# A nanobody on ferrous iron transport protein A: questions at the interface

Which part of the target does the binder cover? The target is ferrous iron transport protein A from a bacterium, a small protein associated with iron uptake. The nanobody lies over a mixed surface: nonpolar strand residues on one side and, beside them, a loop that carries a phenylalanine, two prolines and several polar or charged residues.

How is any of this known? Nothing here was measured in a laboratory: both the structures and the effects on binding come from a structure prediction model.

Target sequence: MVIENKDLKSDSKPRTVAEMGCGECATICKLSGEHLGQNSPCIKLLELGFTPGQLVTIIAKSPFQDPVAVCVRGTVIALRKQEAECIQV

Starting binder sequence: EVQLLESGGGLVQPGGSLRLSCAASGRTSSIGIMGWFRQAPGKGREFVATIYLSDGSTYYGDSVKGRFTISRDNSKNTAYLQMNSLRAEDTAVYYCAAEALRKIPDGYYPLGSYWGQGTQVTVSS

The predicted pose of the binder on its target:
Amino acid sequence: MVIENKDLKSDSKPRTVAEMGCGECATICKLSGEHLGQNSPCIKLLELGFTPGQLVTIIAKSPFQDPVAVCVRGTVIALRKQEAECIQV
Amino acid sequence: EVQLLESGGGLVQPGGSLRLSCAASGRTSSIGIMGWFRQAPGKGREFVATIYLSDGSTYYGDSVKGRFTISRDNSKNTAYLQMNSLRAEDTAVYYCAAEALRKIPDGYYPLGSYWGQGTQVTVSS
């Protein structure tokens, strides 16, 4: 058997911080802001400590799903939904 | 310490209109989001509309886009839901909700939510 086709079958939309529930913890895989183009918050998020391999925990979440407070590197940071959608886990 | 008072529900014919109001009272200075959810018999609670009080931006559930409009009166801490072109499937108890926010350097932290008692909207001939 040659190499498996690429991961298309398990290639569902990447999960992001926006889909995490309150109290849930996950490891950051990468940041992607392609849907936001030049208005991407990824540089700001990296500077705030949202880097690949870093643990992120949901602390509080609005019933309107925006904003979301998270803990990263021991610091609480509030994210808008668009920012949370940029952080893949 | 924040109370939400809904009004404007009732019985209306299909194609008709209603306007719901939600007045917030008490310690309202921290309220940063107001909005509406609804629950039809035997169904879960469904998001309807939200308005962010800081910039007036609005968001709607797919089932009501184009028919419902949320607005606010900043001087009275009141949100309104104008419901047009009503259909039988809009029949539900409509709940007002509000979220208290705290400003932090890079955003708004959610402090907690408040819910109204609900008002019945019935769309029936």
């Amino acid at each position: 058997m040659v190499i498996e086709n690429k991961d298309l079958k398990s290639d569902s939309k990447p999960r992001t911080v926006a889909e995490m529930g309150c109290g849930e913890c996950a490891t950051i895989c990468k940041l992607s802001g392609e849907h936001l183009g030049q208005n991407s918050p990824c540089i700001k998020l990296l500077e705030l400590g949202f880097t690949p391999g870093q643990l992120v925990t949901i602390i509080a979440k609005s019933p309107f799903q925006d904003p979301v407070a998270v803990c990263v590197r021991g610091t609480v940071i509030a994210l808008r939904k668009q920012e949370a959608e940029c952080i893949q886990v | 310490e924040v109370q939400l008072l809904e009004s404007g529900g009732g019985l209306v014919q299909p194609g008709g209109s209603l306007r719901l109001s939600c007045a917030a009272s008490g310690r309202t200075s921290s309220i940063g989001i107001m909005g509406w959810f609804r629950q039809a018999p035997g169904k879960g609670r469904e998001f309807v509309a939200t308005i962010y009080l800081s910039d007036g931006s609005t968001y709607y559930g797919d089932s009501v886009k184009g028919r419902f409009t949320i607005s606010r009166d900043n001087s009275k801490n009141t949100a309104y839901l104008q419901m047009n072109s009503l259909r039988a499937e809009d029949t539900a108890v409509y709940y007002c909700a509000a979220e208290a926010l705290r400003k932090i350097p890079d955003g708004y932290y959610p402090l907690g939510s408040y819910w109204g008692q609900g008002t019945q909207v019935t769309v029936s001939s």

Residues are numbered sequentially along each chain shown, so binder numbers do not follow an antibody scheme.

What does the starting design touch? In the model, the target's F64 is the busiest point, met by the binder's I33, F37, T50, A97 and E99. Y52 lies on the target's D66 and hydrogen-bonds to its backbone. From CDR3, Y109 and P110 cover the strand residues around A60, L101 rests on P67, and I104 reaches A78. This design is the first incumbent, and each round tests one substitution on the incumbent of the moment.

## CDR3 over the strands and F64

In a hypothetical where the incumbent acquires Y109M, in CDR3, which direction would binding move?

Prediction: Probably nowhere; it stays flat, and the incumbent is unchanged. Y109 lies against the target's A60, A69 and V76. M109 keeps only light contact with I59, A60 and A69. Methionine is also large and mostly nonpolar, which may be why this greasy patch accepts it despite the thinner contact.

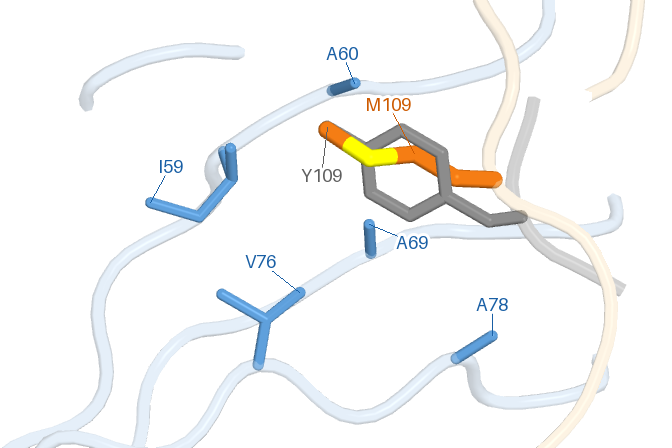
Y109M in close-up, with the old side chain gray, the new one orange and the target's I59, A60, A69, V76 and A78 blue. Only one of the repeated predictions is pictured each time, with dashes for its possible hydrogen bonds; the text follows the consensus of the predictions, so the two can differ.

Say whether A97G, early in CDR3, raises binding.

Prediction: It does, by a large margin, and the design with G97 becomes the incumbent. A97 rests on the target's F64, while G97 only grazes it. Other binder residues gain contacts: F37 reaches P63, F47 reaches Q65, and Y59 hydrogen-bonds to D66. S113 loses its contact with P63. A plausible inference is that the smaller residue lets the surrounding side chains settle better around F64.

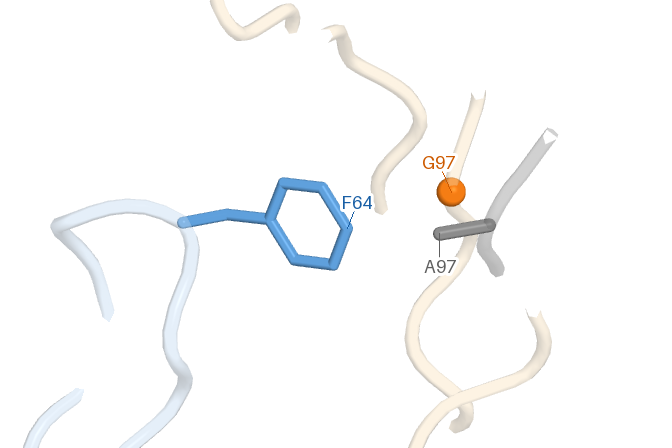
A97G in close-up, with the target's F64.

Does Y109E, in CDR3, strengthen the binding of the binder to the target?

Prediction: No, binding gets much weaker, so G97 without this substitution remains the incumbent. Y109 sits on the target's I59, A60, A69 and V76, all nonpolar. The model cannot place E109 with confidence, so its contacts can't be read. The likely reason is charge: glutamate is poorly suited to a nonpolar patch, whereas the methionine tried earlier is not charged.

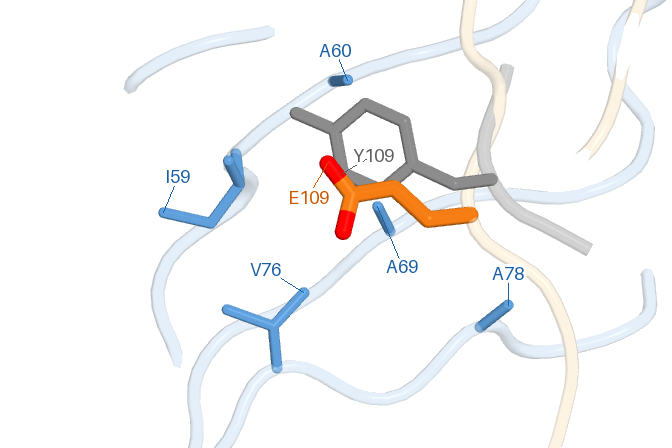
Y109E in close-up, with the target's I59, A60, A69, V76 and A78.

In a hypothetical where the incumbent acquires G107N, in CDR3, which direction would binding move?

Prediction: Downward, most likely, and a long way; the incumbent stays. G107 makes only slight contact with the target's A78, and the position of N107 is too uncertain to interpret. So little contact is at stake that it doesn't explain the size of the drop. One possibility is that the loop depends on the backbone freedom that glycine has and asparagine lacks.

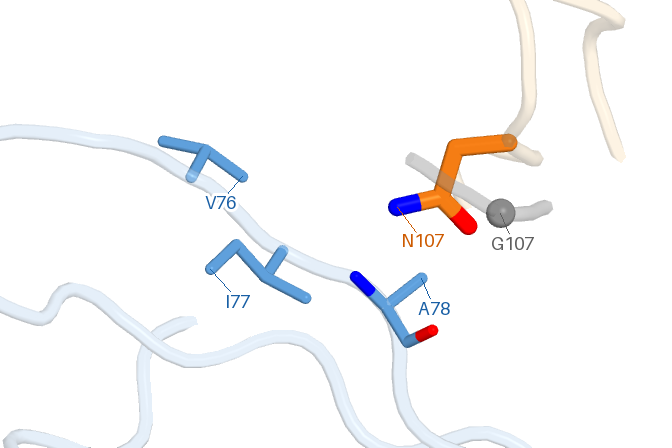
G107N in close-up, the variant laid onto the earlier design's pose, with the target's V76, I77 and A78.

## CDR2 beside F64, Q65 and D66

Say whether T50E, at the start of CDR2, raises binding.

Prediction: It does, by a large margin, and E50 joins G97 in the incumbent. T50 touches only the target's F64. E50 keeps that contact, adds Q65 and hydrogen-bonds to the backbone of Q65, although its negative charge lies close to that of D66. Nearby, Y52 gains hydrogen bonds to D66 and R80, while F37 loses P63 and W115 loses F64. Glutamate's longer, polar side chain probably gains more from the new hydrogen bond than it loses to the like charge.

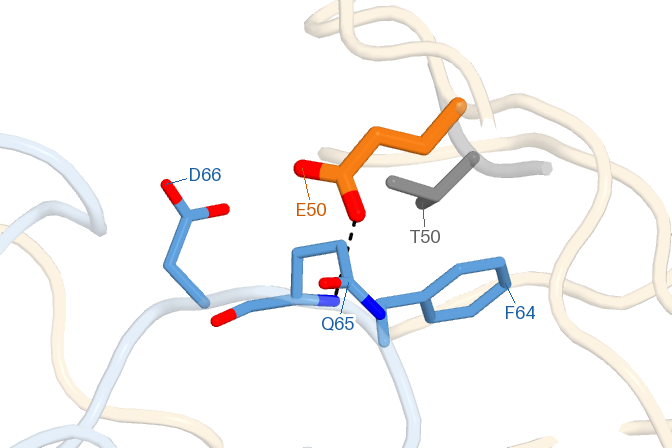
T50E in close-up, with the target's F64, Q65 and D66.

Does Y52L, in CDR2, strengthen the binding of the binder to the target?

Prediction: No, binding gets much weaker, and the incumbent keeps Y52. That tyrosine lies against the target's D66 and R80 and hydrogen-bonds to both. L52 has only a slight touch on R80. Losses elsewhere include the S57 hydrogen bond to R80, Y59's packing against D66 and I104's contact with V76. Leucine can't form side-chain hydrogen bonds, which probably makes it a poor partner for two charged residues.

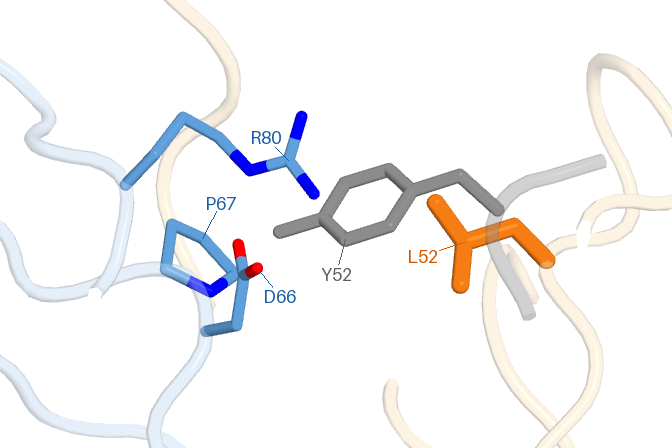
Y52L in close-up, with the target's D66, P67 and R80.

## Where CDR2 and CDR3 meet the loop

In a hypothetical where the incumbent acquires S113G, late in CDR3, which direction would binding move?

Prediction: Probably nowhere; it stays flat, and the incumbent is unchanged. S113 rests on the target's P63, and G113 has no lasting contact with the target. Meanwhile E99 gains a hydrogen bond to S62. The serine's small contact seems to matter little, though the E99 gain may be masking a loss.

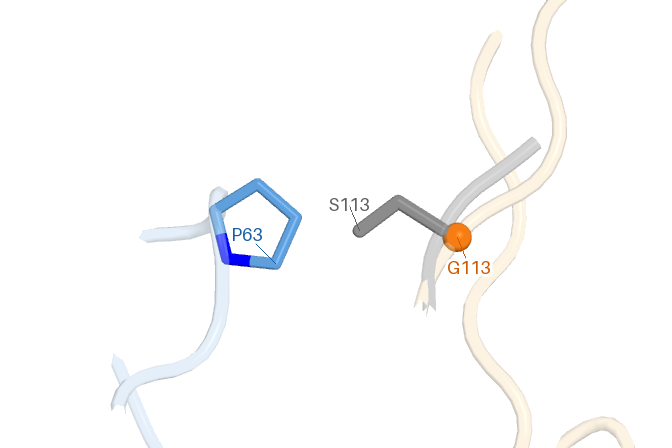
S113G in close-up, with the target's P63.

Say whether Y52W, in CDR2, raises binding.

Prediction: It does, plainly, and W52 joins G97 and E50 in the incumbent. Y52 contacts the target's D66 and R80 and hydrogen-bonds to both. W52 keeps the hydrogen bond to D66, gives up the one to R80, and spreads its contact over D66, P67 and R80. F37 regains P63, while P110 loses K61. The larger aromatic surface, now reaching the proline, is the likely advantage, with the D66 hydrogen bond still in place.

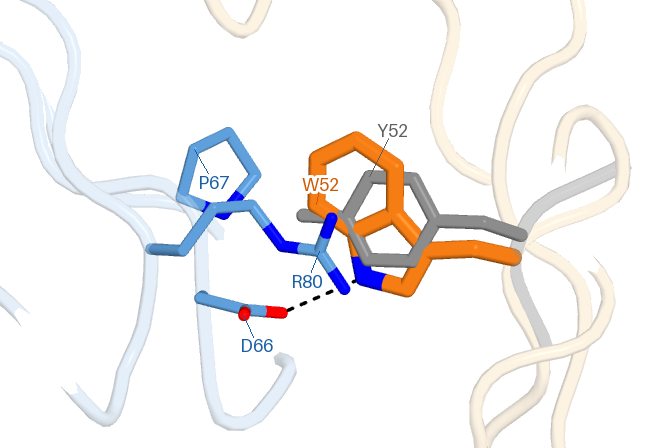
Y52W in close-up, with the target's D66, P67 and R80.

Does P110G, in CDR3, strengthen the binding of the binder to the target?

Prediction: No, binding gets much weaker, and the incumbent stays. P110 covers the target's A60, S62 and P67; G110 just brushes P67. E99 gains a hydrogen bond to S62, but F37 loses P63, I104 loses V76, and the backbone hydrogen bond between D106 and A78 disappears. Glycine lacks proline's nonpolar ring, so the loss of that surface probably contributes.

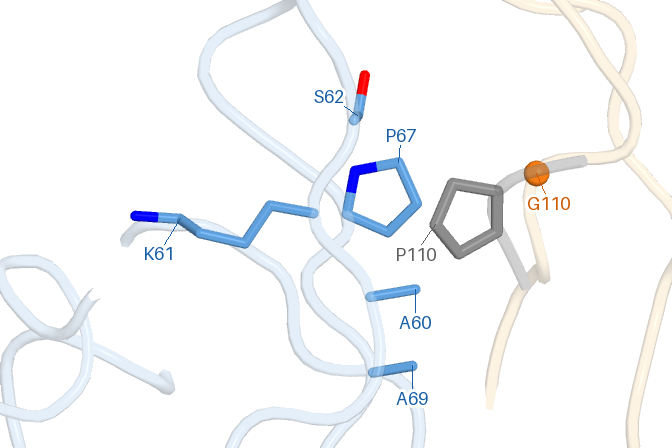
P110G in close-up, with the target's A60, K61, S62, P67 and A69.

In a hypothetical where the incumbent acquires Y59R, at the far end of CDR2, which direction would binding move?

Prediction: Downward, most likely, by a plain margin; the incumbent keeps Y59. The tyrosine touches the target's Q65, D66 and K81 and hydrogen-bonds to D66. R59 forms a salt bridge with D66 and a hydrogen bond to the backbone of F64, but its positive charge lies close to K81. Around it, E50 loses its hydrogen bond to the backbone of Q65, D55 loses its salt bridge with R80, and F47 loses Q65. Repulsion from K81 may offset the gain at D66.

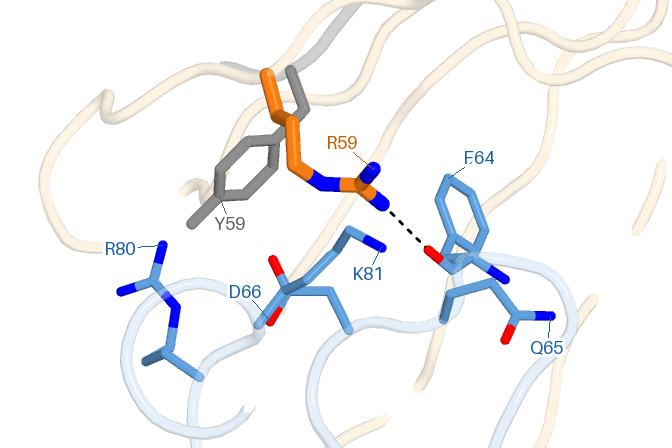
Y59R in close-up, with the target's F64, Q65, D66, R80 and K81.

## CDR3 from A78 to F64, and CDR2 near R80

Say whether G107F, in CDR3, raises binding.

Prediction: It doesn't; it lowers it plainly, and the incumbent stays. G107 only grazes the target's A78. F107 gains a wide set of contacts with K44, L45, L48, I77, L79 and E83, and D106 forms a salt bridge with K44. Yet Y59 loses both its packing and its hydrogen bond with D66, and E99 loses its packing on S62 while gaining a hydrogen bond to it. The new contacts alone would suggest a gain, so a need for glycine's flexibility, as with asparagine here, remains the likelier inference.

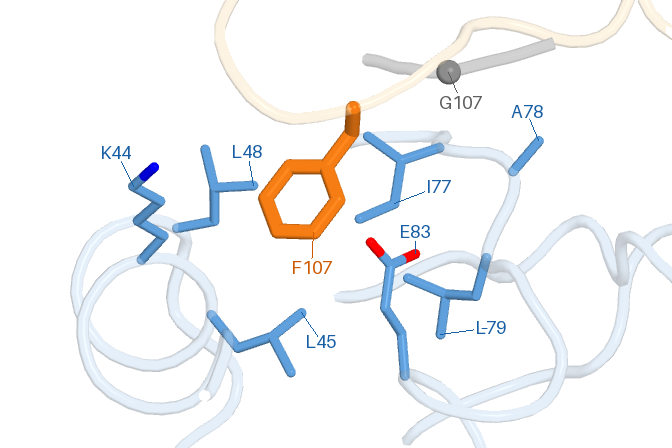
G107F in close-up, with the target's K44, L45, L48, I77, A78, L79 and E83.

Does A98S, in CDR3, strengthen the binding of the binder to the target?

Prediction: No, binding stays about the same, and the incumbent is unchanged. Both A98 and S98 make only passing contact with the target's F64. P110 picks up K61, with no visible benefit. The two side chains are close in size, which fits the flat result.

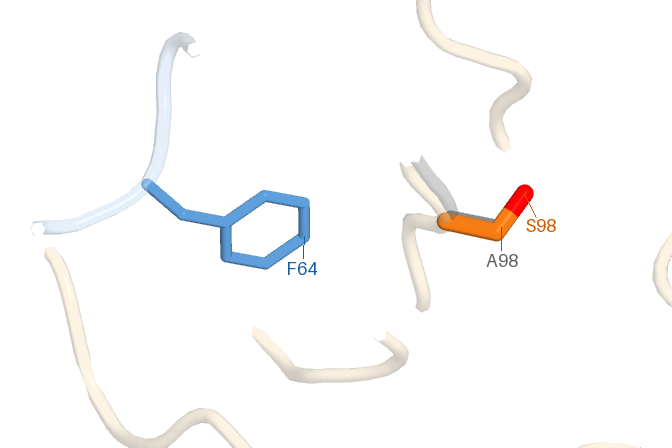
A98S in close-up, with the target's F64.

In a hypothetical where the incumbent acquires P110N, in CDR3, which direction would binding move?

Prediction: Downward, most likely, and a long way; the incumbent keeps P110. The proline covers the target's A60, S62 and P67, whereas N110 has faint contact with S62 and P63. I104 also loses V76, though E99 gains a hydrogen bond to S62. Asparagine has bulk but is polar, so size alone probably can't replace proline's nonpolar ring, which glycine lacked too.

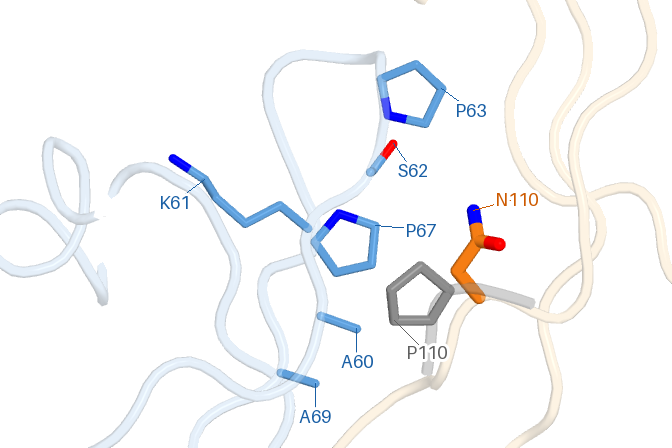
P110N in close-up, with the target's A60, K61, S62, P63, P67 and A69.

Say whether D55G, in CDR2, raises binding.

Prediction: It doesn't; binding is flat, and the incumbent is unchanged. D55 forms a salt bridge with the target's R80, and G55 has no stable contact at all. P110 gains K61. The salt bridge may add little overall, because both charges give up contact with water to form it.

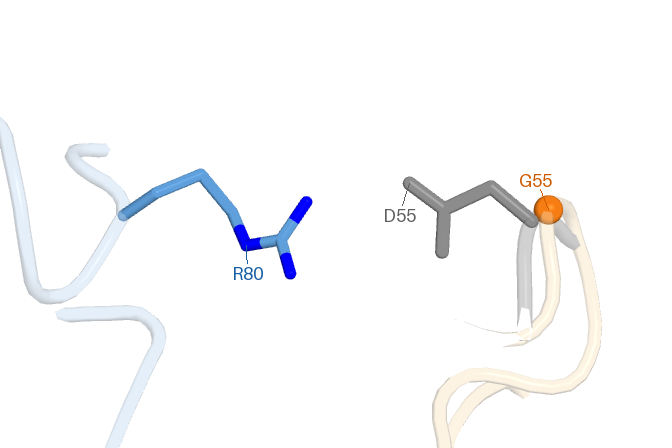
D55G in close-up, with the target's R80.

Does Y109G, in CDR3, strengthen the binding of the binder to the target?

Prediction: No, binding gets plainly weaker, and the incumbent keeps Y109. The tyrosine lies on the target's A60, A69 and V76; G109 leaves only traces of contact with P67 and A78. I104 gains I77 and A78, and P110 gains K61, without making up the difference. Missing nonpolar bulk is the probable reason. The predicted drop is smaller than with glutamate, which fits the idea that a charge suits this patch even less than a gap.

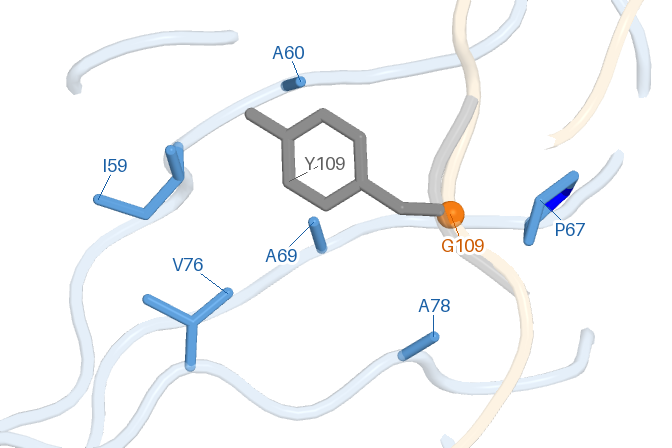
Y109G in close-up, with the target's I59, A60, P67, A69, V76 and A78.

## From K81 and D66 across to I77

In a hypothetical where the incumbent acquires Y59V, in CDR2, which direction would binding move?

Prediction: Probably nowhere; it stays flat, and the incumbent is unchanged. Y59 touches the target's Q65, D66 and K81, with a hydrogen bond to D66. V59 keeps Q65 and K81 but loses D66, while Y109 gains I59. Valine, unlike the arginine tried here, brings no positive charge near K81, which may be why it is tolerated.

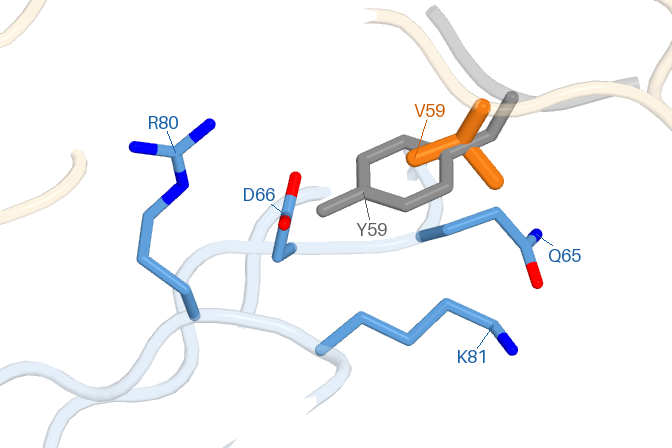
Y59V in close-up, with the target's Q65, D66, R80 and K81.

Say whether W52E, in CDR2, raises binding.

Prediction: It doesn't; it lowers it by a large margin, and the incumbent keeps W52. The tryptophan covers the target's D66, P67 and R80 and hydrogen-bonds to D66. E52 loses all of that and leaves its negative charge close to D66. F37 loses P63 and Y59 loses its packing on D66, while P110 gains K61. Like charges repel, and the aromatic surface is gone as well; both probably count.

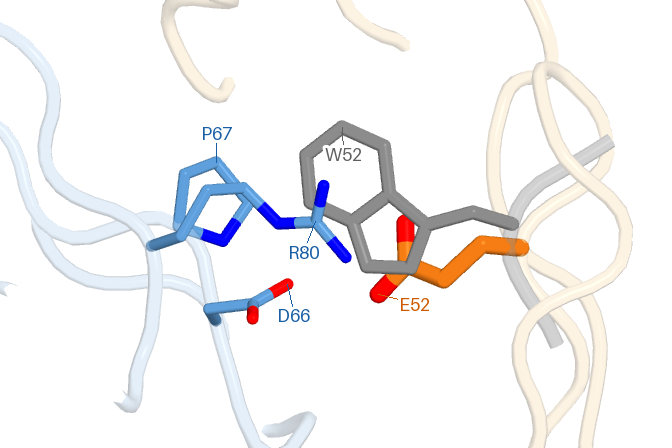
W52E in close-up, with the target's D66, P67 and R80.

Does E50Y, in CDR2, strengthen the binding of the binder to the target?

Prediction: No, binding gets much weaker, and the incumbent keeps E50. The glutamate touches the target's F64 and Q65 and hydrogen-bonds to the backbone of Q65. Y50 keeps F64 and hydrogen-bonds to D66 instead. It gives up Q65, and Y59 loses its own hydrogen bond to D66. The bulkier ring probably crowds its neighbours, so the new bond doesn't compensate.

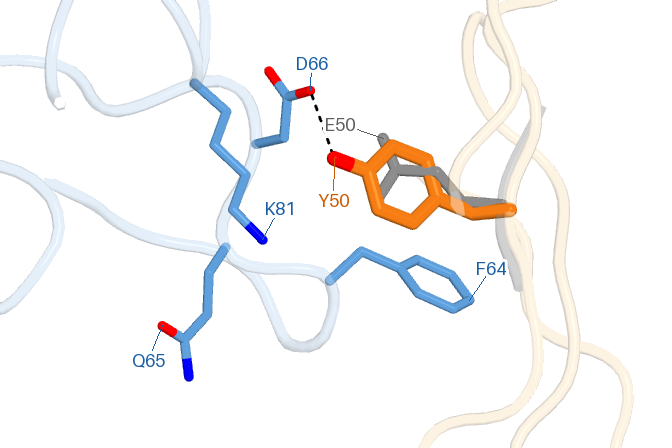
E50Y in close-up, with the target's F64, Q65, D66 and K81.

In a hypothetical where the incumbent acquires D106E, in CDR3, which direction would binding move?

Prediction: Probably nowhere; it stays flat, and the incumbent stands. D106 rests on the target's I77 and shares a backbone-to-backbone hydrogen bond with A78. E106 retains both and adds L48. The charge is the same and the backbone bond survives, so little of substance changes.

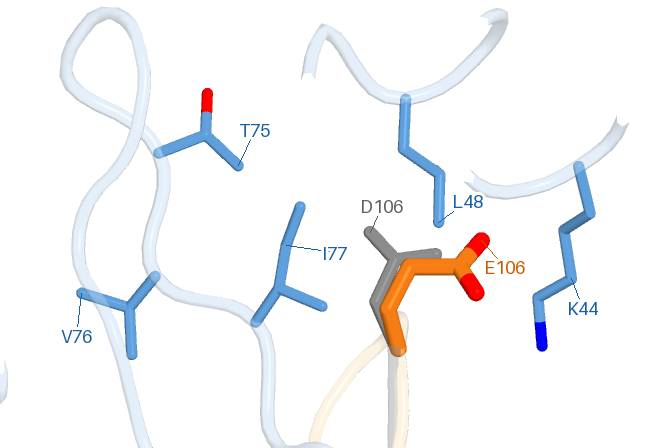
D106E in close-up, with the target's K44, L48, T75, V76 and I77.

## What this surface asks of a binder

Which design stands at the end? The overall best is the start with A97G, T50E and Y52W, and it is predicted to bind far better than the starting design.

Final binder sequence: EVQLLESGGGLVQPGGSLRLSCAASGRTSSIGIMGWFRQAPGKGREFVAEIWLSDGSTYYGDSVKGRFTISRDNSKNTAYLQMNSLRAEDTAVYYCGAEALRKIPDGYYPLGSYWGQGTQVTVSS

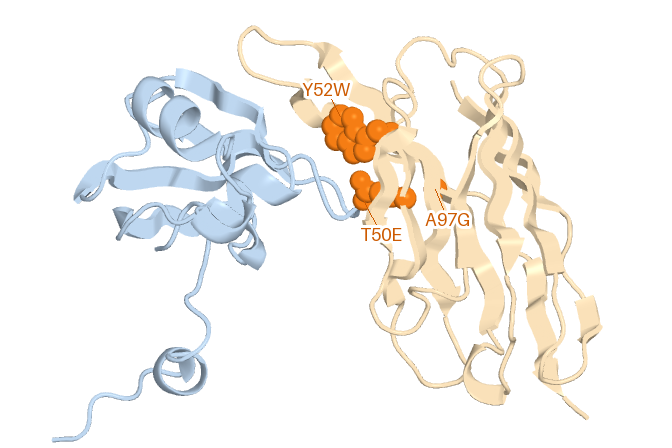
The whole final complex, with the target pale blue, the binder pale orange and the side chains that differ from the start shown as orange spheres.

Which positions carry the predicted interface? At 52, the predictions favor a large aromatic side chain that can hydrogen-bond to the target's D66: tryptophan over tyrosine, and either over leucine or glutamate. At 50, they favor glutamate, which reaches the backbone of Q65, over threonine or tyrosine. At 110, they favor proline, since glycine and asparagine both do much worse. At 109, they favor an uncharged side chain with nonpolar bulk, either tyrosine or methionine, though methionine was tried only on the starting design.

Where is small better? Glycine is favored at 97, beside F64, and at 107, where both asparagine and phenylalanine are predicted to weaken binding. The reasons offered, room at 97 and flexibility at 107, remain inferences.

Where is there freedom? Single changes at 55, 98, 106 and 113 are predicted to make little difference. Position 59 accepts valine but not arginine.

What should a designer avoid? The predictions speak against a negative charge on the nonpolar strand patch under 109, and against a positive charge beside K81. Near D66 the answer depends on position: glutamate is favored at 50, where it gains a hydrogen bond, and strongly disfavored at 52, where it gains none. Nor is a longer list of contacts a safe guide, as phenylalanine at 107 shows.